The target is translation initiation factor IF-2 subunit beta from Candidatus Lokiarchaeota archaeon.

Target sequence: MEEDEYYRLLDKGIKQIPEDVKTTERWKIPLVDIEYEGKTTIIRNWRKLVEQIRKDEKHLFKHICKELGAAGDIQYSSGLAVLKSIIKKPSLNKQISNYCKEYVICSTCGKPDTDIIKDGRNHVLKCQACGTRRIIKL

Starting minibinder sequence: SMLMRILEALVELAEEVARVGDPKLTRAQDYLYDLFQLIRRRVDALFKDDKEDFLFNLDMYGEDLDAERGNFTDKGKEILDKFLAYKNEYIANN

This is the structural model for those sequences.
């Protein structure tokens, strides 16, 4: 059956992967969970996204709004974010991914353990895992 | 199916990466594993109601894998190109 061939190929491919890769938990860029109400887009898992990304909530939200050309508000009591237009889920996920690659993930080691700090007049993304520093624009 | 072709190319790439055994391919191994786990969940029907998330992650991890291109052999790059062609066609048609 075709399903059996999928599992055969999956087992074959996974067998080639080193065990330390399989047993290491890696941080993954989170995906949005959205709902539409009228002409608005609600990010239902906004609080969880912010907790997983571990960066400033307003910075993340402003980045999303700016890149999508959208207006919106954070509903702090309910843990939701509301965009005042219809935004497609892939477009939101793309902006979450772009934000994480620019402001969260170390370009050298791929780990998310990074801090945004000032270094003179510049803002720098400093990796706590490998020590890499990268100049960024807020 | 095109998903089967994607999986076949990934298996071929994983075999080539394992044959070479270069420590510089560690991040490529990470993305290969992510893609295998993603496809397994799709086959298990865990993504039945979230096809958009499957397609997004397939594209994202695929591009992450391509970013490791410089560490592949010429043969590895050929296999990677086959995977990317199938991935792009699958996404365009779904």
């Amino acid at each position: 059956m075709e399903e059996d061939e999928y599992y055969r190929l999956l087992d074959k491919g996974i067998k080639q992967i080193p065990e330390d890769v399989k047993t290491t938990e890696r941080w993954k860029i989170p995906l949005v969970d959205i709902e539409y109400e009228g002409k608005t887009t609600i990010i239902r898992n906004w609080r969880k996204l912010v907790e997983q990304i571990r960066k400033d909530e307003k910075h993340l939200f402003k980045h999303i709004c700016k890149e999508l050309g959208a207006a919106g508000d954070i509903q702090y009591s309910s843990g939701l974010a509301v965009l005042k237009s219809i935004i497609k889920k892939p477009s939101l996920n793309k902006q979450i991914s772009n934000y994480c690659k620019e402001y969260v993930i170390c370009s050298t080691c791929g780990k998310p353990d990074t801090d945004i700090i000032k270094d003179g007049r510049n803002h720098v993304l400093k990796c706590q895992a490998c020590g890499t520093r990268r100049i960024i624009k807020l | 199916s095109m998903l089967m072709r994607i999986l076949e190319a990934l298996v071929e790439l994983a075999e080539e990466v394992a044959r070479v055994g270069d420590p510089k391919l560690t991040r490529a191994q990470d993305y290969l594993y992510d893609l295998f786990q993603l496809i397994r969940r799709r086959v298990d029907a865990l993504f039945k109601d979230d096809k958009e998330d499957f397609l997004f992650n397939l594209d994202m991890y695929g591009e992450d894998l391509d970013a490791e291109r410089g560490n592949f052999t010429d043969k590895g790059k050929e296999i990677l190109d086959k995977f990317l062609a199938y991935k792009n066609e699958y996404i365009a048609n779904n």

All structures and outcomes are computed rather than measured, with each effect obtained by comparing predicted interfaces.

The binder carrying serine 1 to lysine, leucine 3 to isoleucine and glutamate 15 to proline is predicted to underperform its parent, the starting design. Ile3 still rests against target Tyr6, but position 1 loses its hydrogen bonds to target Glu2 and Tyr6, and position 15 its salt bridge to target Lys12. Proline may also strain the first helix.

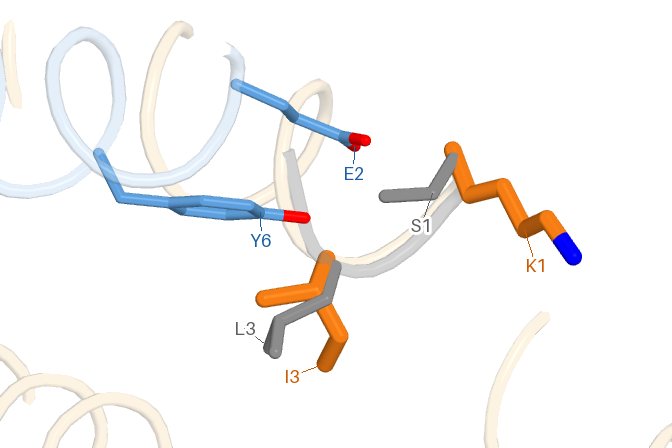
Serine 1 to lysine and leucine 3 to isoleucine near target Glu2 and Tyr6, with old side chains gray, new ones orange and target residues blue. Here and below, any dashes link polar atoms that lie close in one sampled model; the text counts only contacts that most of the models share.

For aspartate 50 to glutamine with aspartate 64 to glutamate, the computed result is weaker binding. Their respective salt bridges to target Lys89 and Lys101 disappear. Since glutamate keeps the charge, the second pairing probably depends on side-chain length too.

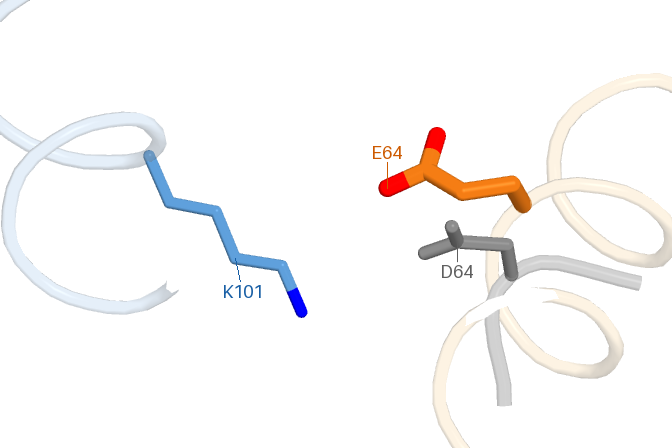
Aspartate 64 to glutamate near target Lys101.

By the model's reckoning, the mutant combining alanine 18 to threonine, asparagine 57 to phenylalanine and aspartate 64 to glutamine is a weaker binder than the parent. Thr18 hydrogen-bonds to the backbone of target Gln16 and Phe57 meets target Leu31, but these gains apparently cannot offset losing the bridges to target Lys89 and Lys101.

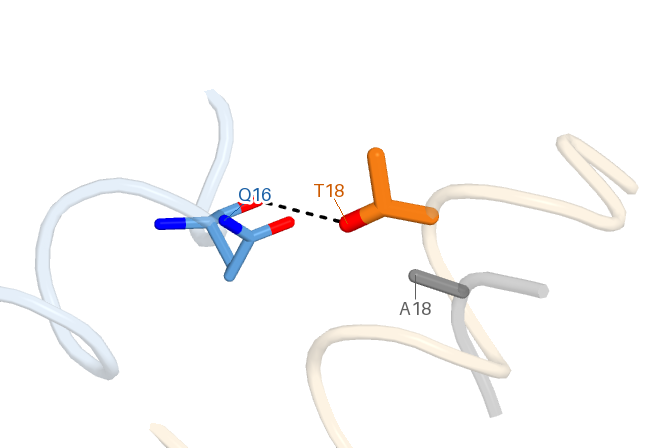
Alanine 18 to threonine near target Gln16.

With methionine 4 to isoleucine, aspartate 30 to methionine and tyrosine 86 to aspartate, the modelled complex appears far more stable, and this mutant becomes the parent. Ile4 keeps contact with target Glu5, Tyr6 and Leu9. In the second helix, Met30 gives up a salt bridge to target Arg26 but still lies against it and reaches target Val21, while binder Tyr33 and Phe47 pick up target Ile14 and Tyr6, respectively. Position 86 makes no lasting contact. Added hydrophobic packing may explain the gain, though no single replacement can be credited.

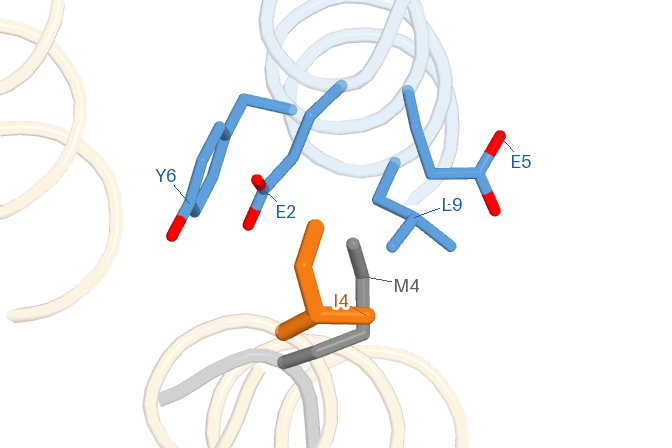
Methionine 4 to isoleucine near target Glu2, Glu5, Tyr6 and Leu9.

When threonine 26 to arginine and asparagine 57 to glutamate are introduced, predicted binding improves, and both are carried into the new parent. The old residues only graze the target. Binder Arg26 now forms a salt bridge with target Asp20 and leans on Val21, while binder Glu57 pairs with target Lys28 and leans on Leu31. Both longer side chains seem to offer a complementary charge along with a nonpolar stem.

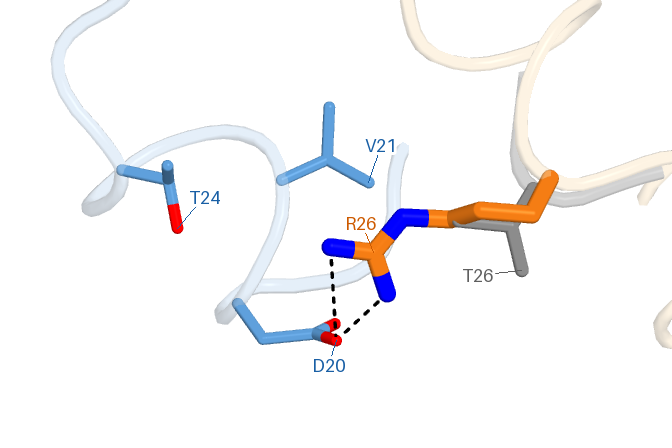
Threonine 26 to arginine near target Asp20, Val21 and Thr24.

The binder carrying leucine 7 to glutamine, glutamate 15 to aspartate and aspartate 64 to phenylalanine is predicted to fall far short of this parent. Gln7 brings a polar amide to a hydrophobic patch and loses target Leu10. The shorter Asp15 no longer bridges to target Lys12, and Phe64 touches target Lys101 without pairing with its charge.

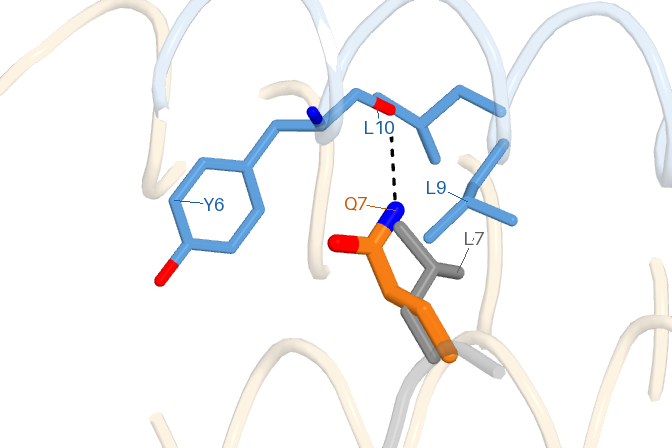
Leucine 7 to glutamine near target Tyr6, Leu9 and Leu10.

For arginine 26 to asparagine with leucine 32 to proline, computed binding is weaker. Asn26 gives up the bridge to target Asp20 and most contact with Val21. Position 32 remains peripheral, so any cost of proline probably comes from disturbing the second helix.

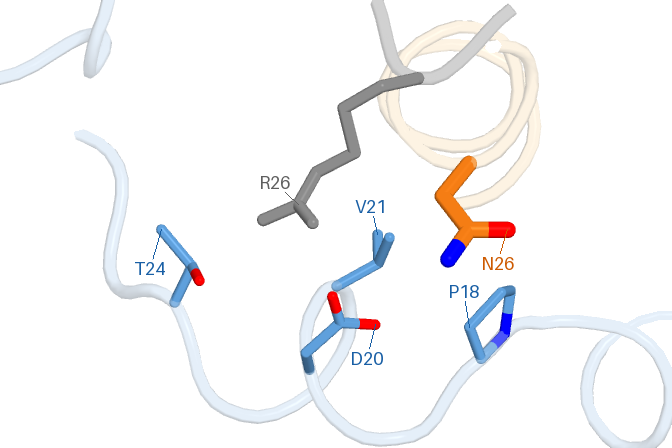
Arginine 26 to asparagine near target Pro18, Asp20 and Val21.

The model rates the mutant with glutamate 52 to glutamine and aspartate 53 to glutamate a weaker binder than the parent. In the third helix, Glu53 preserves the bridge to target Lys89, but Gln52 draws away from target Lys89 and Pro90. Binder Arg27 also loses a hydrogen bond to the backbone of target Ser107, and either loss could matter.

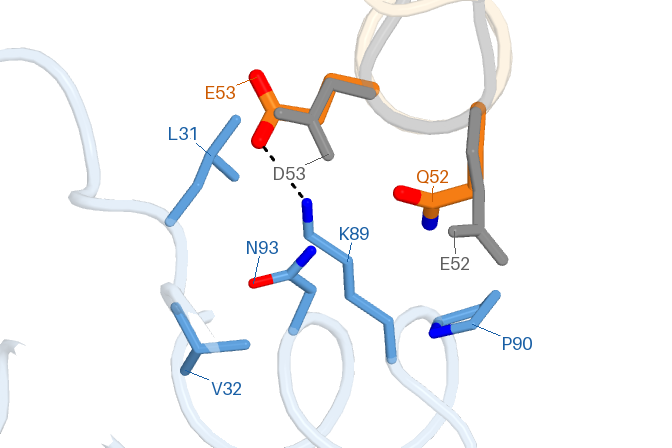
Glutamate 52 to glutamine and aspartate 53 to glutamate near target Leu31, Lys89 and Pro90.

With isoleucine 4 to alanine and phenylalanine 56 to leucine, the predicted complex appears much less stable. Ala4 touches target Met1 but loses Glu5 and Leu9, while Leu56 keeps target Asn93 but loses Leu31 and Lys94. The smaller side chains seem to leave two separate patches underfilled.

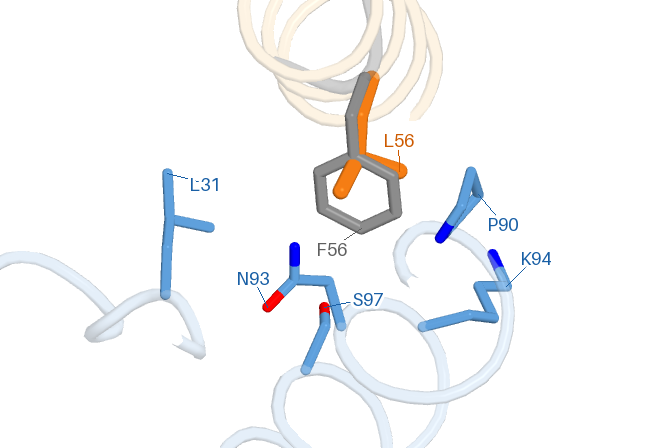
Phenylalanine 56 to leucine near target Leu31, Asn93 and Lys94.

When glutamate 52 to valine and aspartate 53 to proline enter the parent, predicted binding declines sharply. Neither new residue engages target Lys89, and binder Glu57 loses its bridge to target Lys28. Beyond the removal of two acids facing a basic surface, proline may distort the third helix.

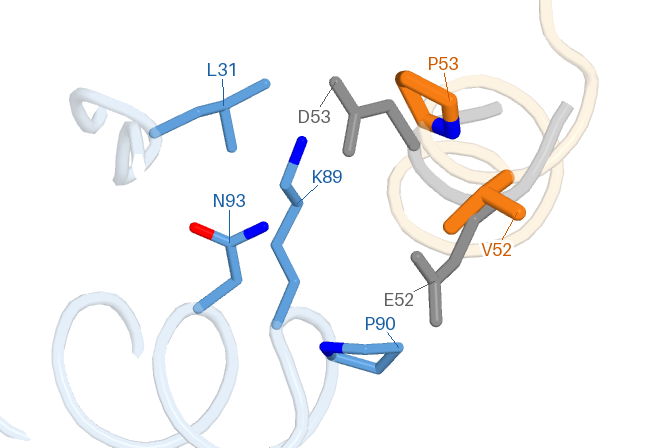
Glutamate 52 to valine and aspartate 53 to proline near target Leu31, Lys89 and Pro90.

The binder carrying leucine 7 to tyrosine, valine 11 to glutamine and methionine 30 to glutamine is expected to underperform the parent by a wide margin. Tyr7 hydrogen-bonds to the target backbone and Gln30 stays against target Arg26, but binder positions 4, 8 and 11 all lose target Leu9. Larger, more polar residues may keep the first helix from seating closely.

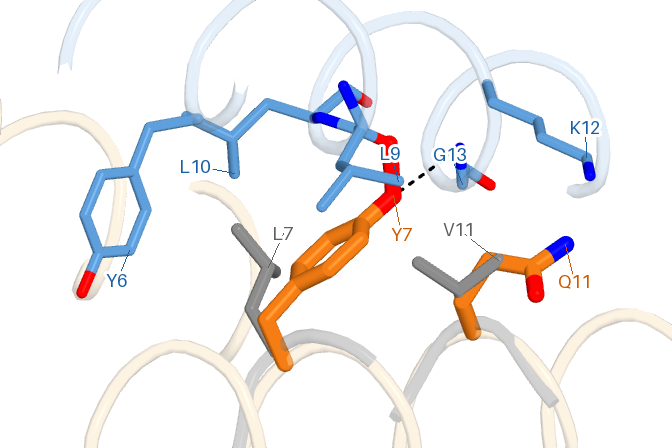
Leucine 7 to tyrosine and valine 11 to glutamine near target Leu9, Leu10, Lys12 and Gly13.

For glutamate 15 to glycine, arginine 26 to lysine and isoleucine 39 to threonine, the calculation gives far weaker binding. Lys26 preserves the bridge to target Asp20, and Thr39 still meets target Leu10, though with less nonpolar surface. Gly15 forfeits the bridge to target Lys12 and may loosen its helix, while the contacts of binder Tyr33 with target Ile14 and binder Phe47 with target Tyr6 vanish.

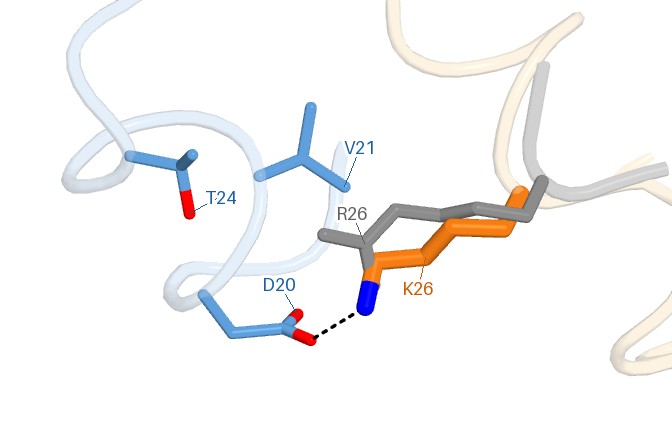
Arginine 26 to lysine near target Asp20, Val21 and Thr24.

In the model's estimate, the mutant with leucine 7 to tyrosine and valine 43 to phenylalanine binds more weakly than the parent. Binder Tyr7 keeps leucine's partners, but Phe43 loses target Tyr7. Binder Phe36 and Ile39 come away from target Leu10, and binder Arg40 from target Asp11, suggesting that the added bulk displaces the second helix.

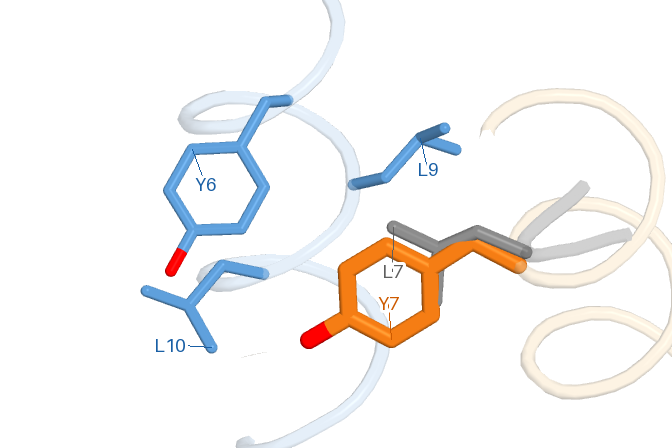
Leucine 7 to tyrosine near target Tyr6, Leu9 and Leu10.

With glutamate 15 to alanine, tyrosine 33 to valine and phenylalanine 36 to isoleucine, the modelled complex appears far less stable. Where Tyr33 spans target Ile14, Ile17, Val21 and Lys22, valine reaches only Ile17. Ile36 loses target Ile17, and Ala15 cannot pair with target Lys12. The branched side chains seem too small for the surface the rings cover.

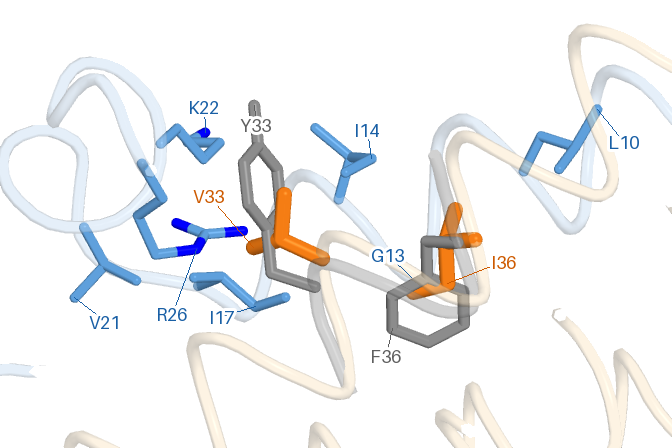
Tyrosine 33 to valine and phenylalanine 36 to isoleucine near target Leu10, Ile14, Ile17 and Val21.

When leucine 7 to phenylalanine and glutamate 52 to histidine are introduced, predicted binding drops steeply. Phe7 retains leucine's contacts, but His52 leaves target Lys89 and Pro90. The bridge from binder Arg40 to target Asp11 breaks again, perhaps through crowding by the new ring at position 7.

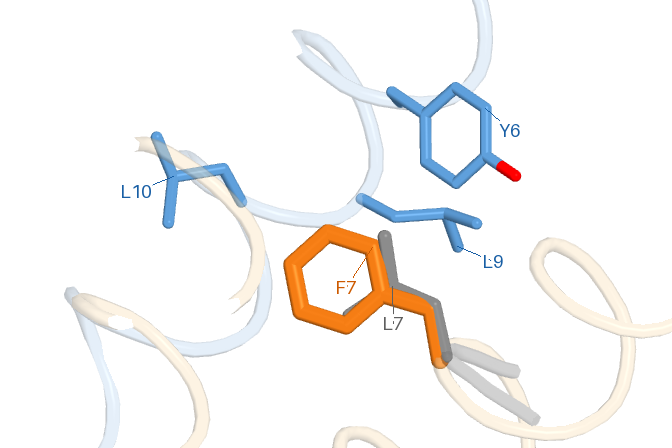
Leucine 7 to phenylalanine near target Tyr6, Leu9 and Leu10.

The binder carrying leucine 3 to valine, phenylalanine 36 to arginine and phenylalanine 47 to glutamate is predicted to trail the parent. Val3 keeps target Tyr6, which Glu47 abandons. Arg36 hydrogen-bonds to the backbone of target Leu10 but loses Gly13 and Ile17. Charged residues appear to be poor substitutes for rings on this largely nonpolar face.

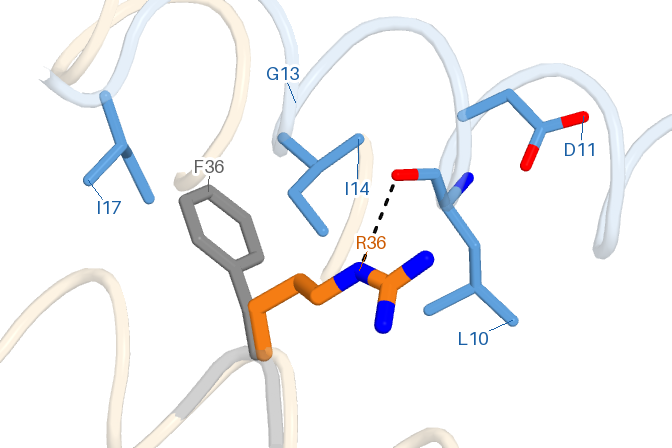
Phenylalanine 36 to arginine near target Leu10, Gly13, Ile14 and Ile17.

For tyrosine 33 to glutamate with leucine 46 to isoleucine, computed binding is much weaker. Glu33 gains a salt bridge to target Arg26 but surrenders target Ile14 and Val21, and binder Phe47 and Glu57 lose their links to target Tyr6 and Lys28, respectively. Loop position 46 has little contact to lose, so removal of the ring is the likelier cause.

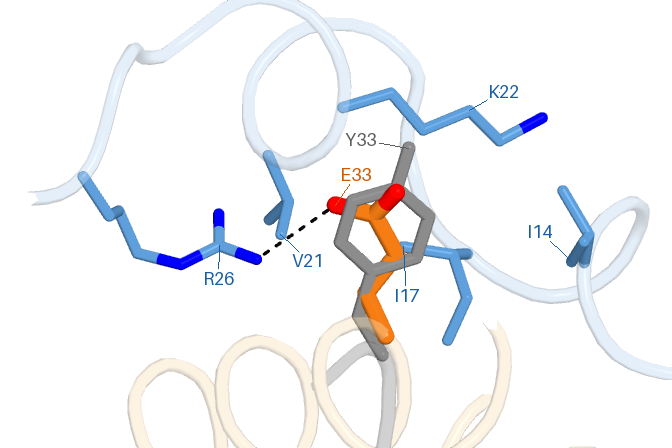
Tyrosine 33 to glutamate near target Ile14, Ile17, Val21 and Arg26.

The best design overall, predicted to bind far better than the start, carries methionine 4 to isoleucine, threonine 26 to arginine, aspartate 30 to methionine, asparagine 57 to glutamate and tyrosine 86 to aspartate.

Final sequence: SMLIRILEALVELAEEVARVGDPKLRRAQMYLYDLFQLIRRRVDALFKDDKEDFLFELDMYGEDLDAERGNFTDKGKEILDKFLADKNEYIANN

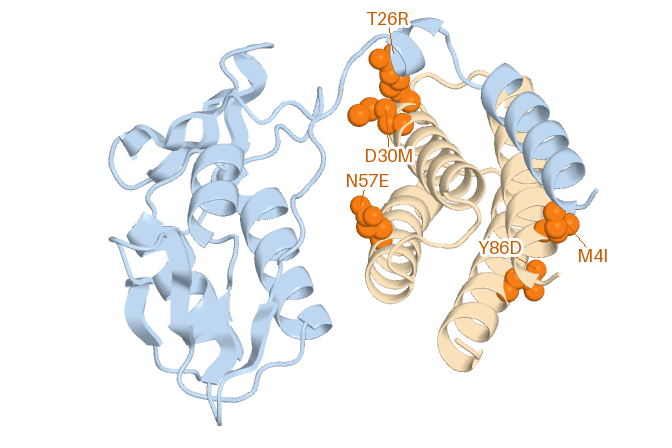
The final complex, with the target pale blue, the binder pale orange and side chains that differ from the start as orange spheres.

The predictions favor a binder that covers the target's hydrophobic stripe from Tyr6 to Val21, using aliphatic residues at binder positions 4, 7, 11, 39 and 43, methionine at 30, and aromatic rings at 33, 36 and 47. Another ring, Phe56, covers target Leu31. Around these patches they favor complementary charges, pairing binder Glu15, Arg26 and Arg40 with target Lys12, Asp20 and Asp11, respectively. The target's lysine-rich surface calls for acids, with binder Asp50, Glu52 and Asp53 facing Lys89, binder Glu57 facing Lys28, and binder Asp64 facing Lys101.

Because the replacements come in groups, each preference remains an inference. Taken together, the predictions argue against helical prolines, smaller or charged substitutes for the rings, aromatic or polar residues at binder position 7, and changes of charge or length that break a salt bridge without restoring enough contact in its place.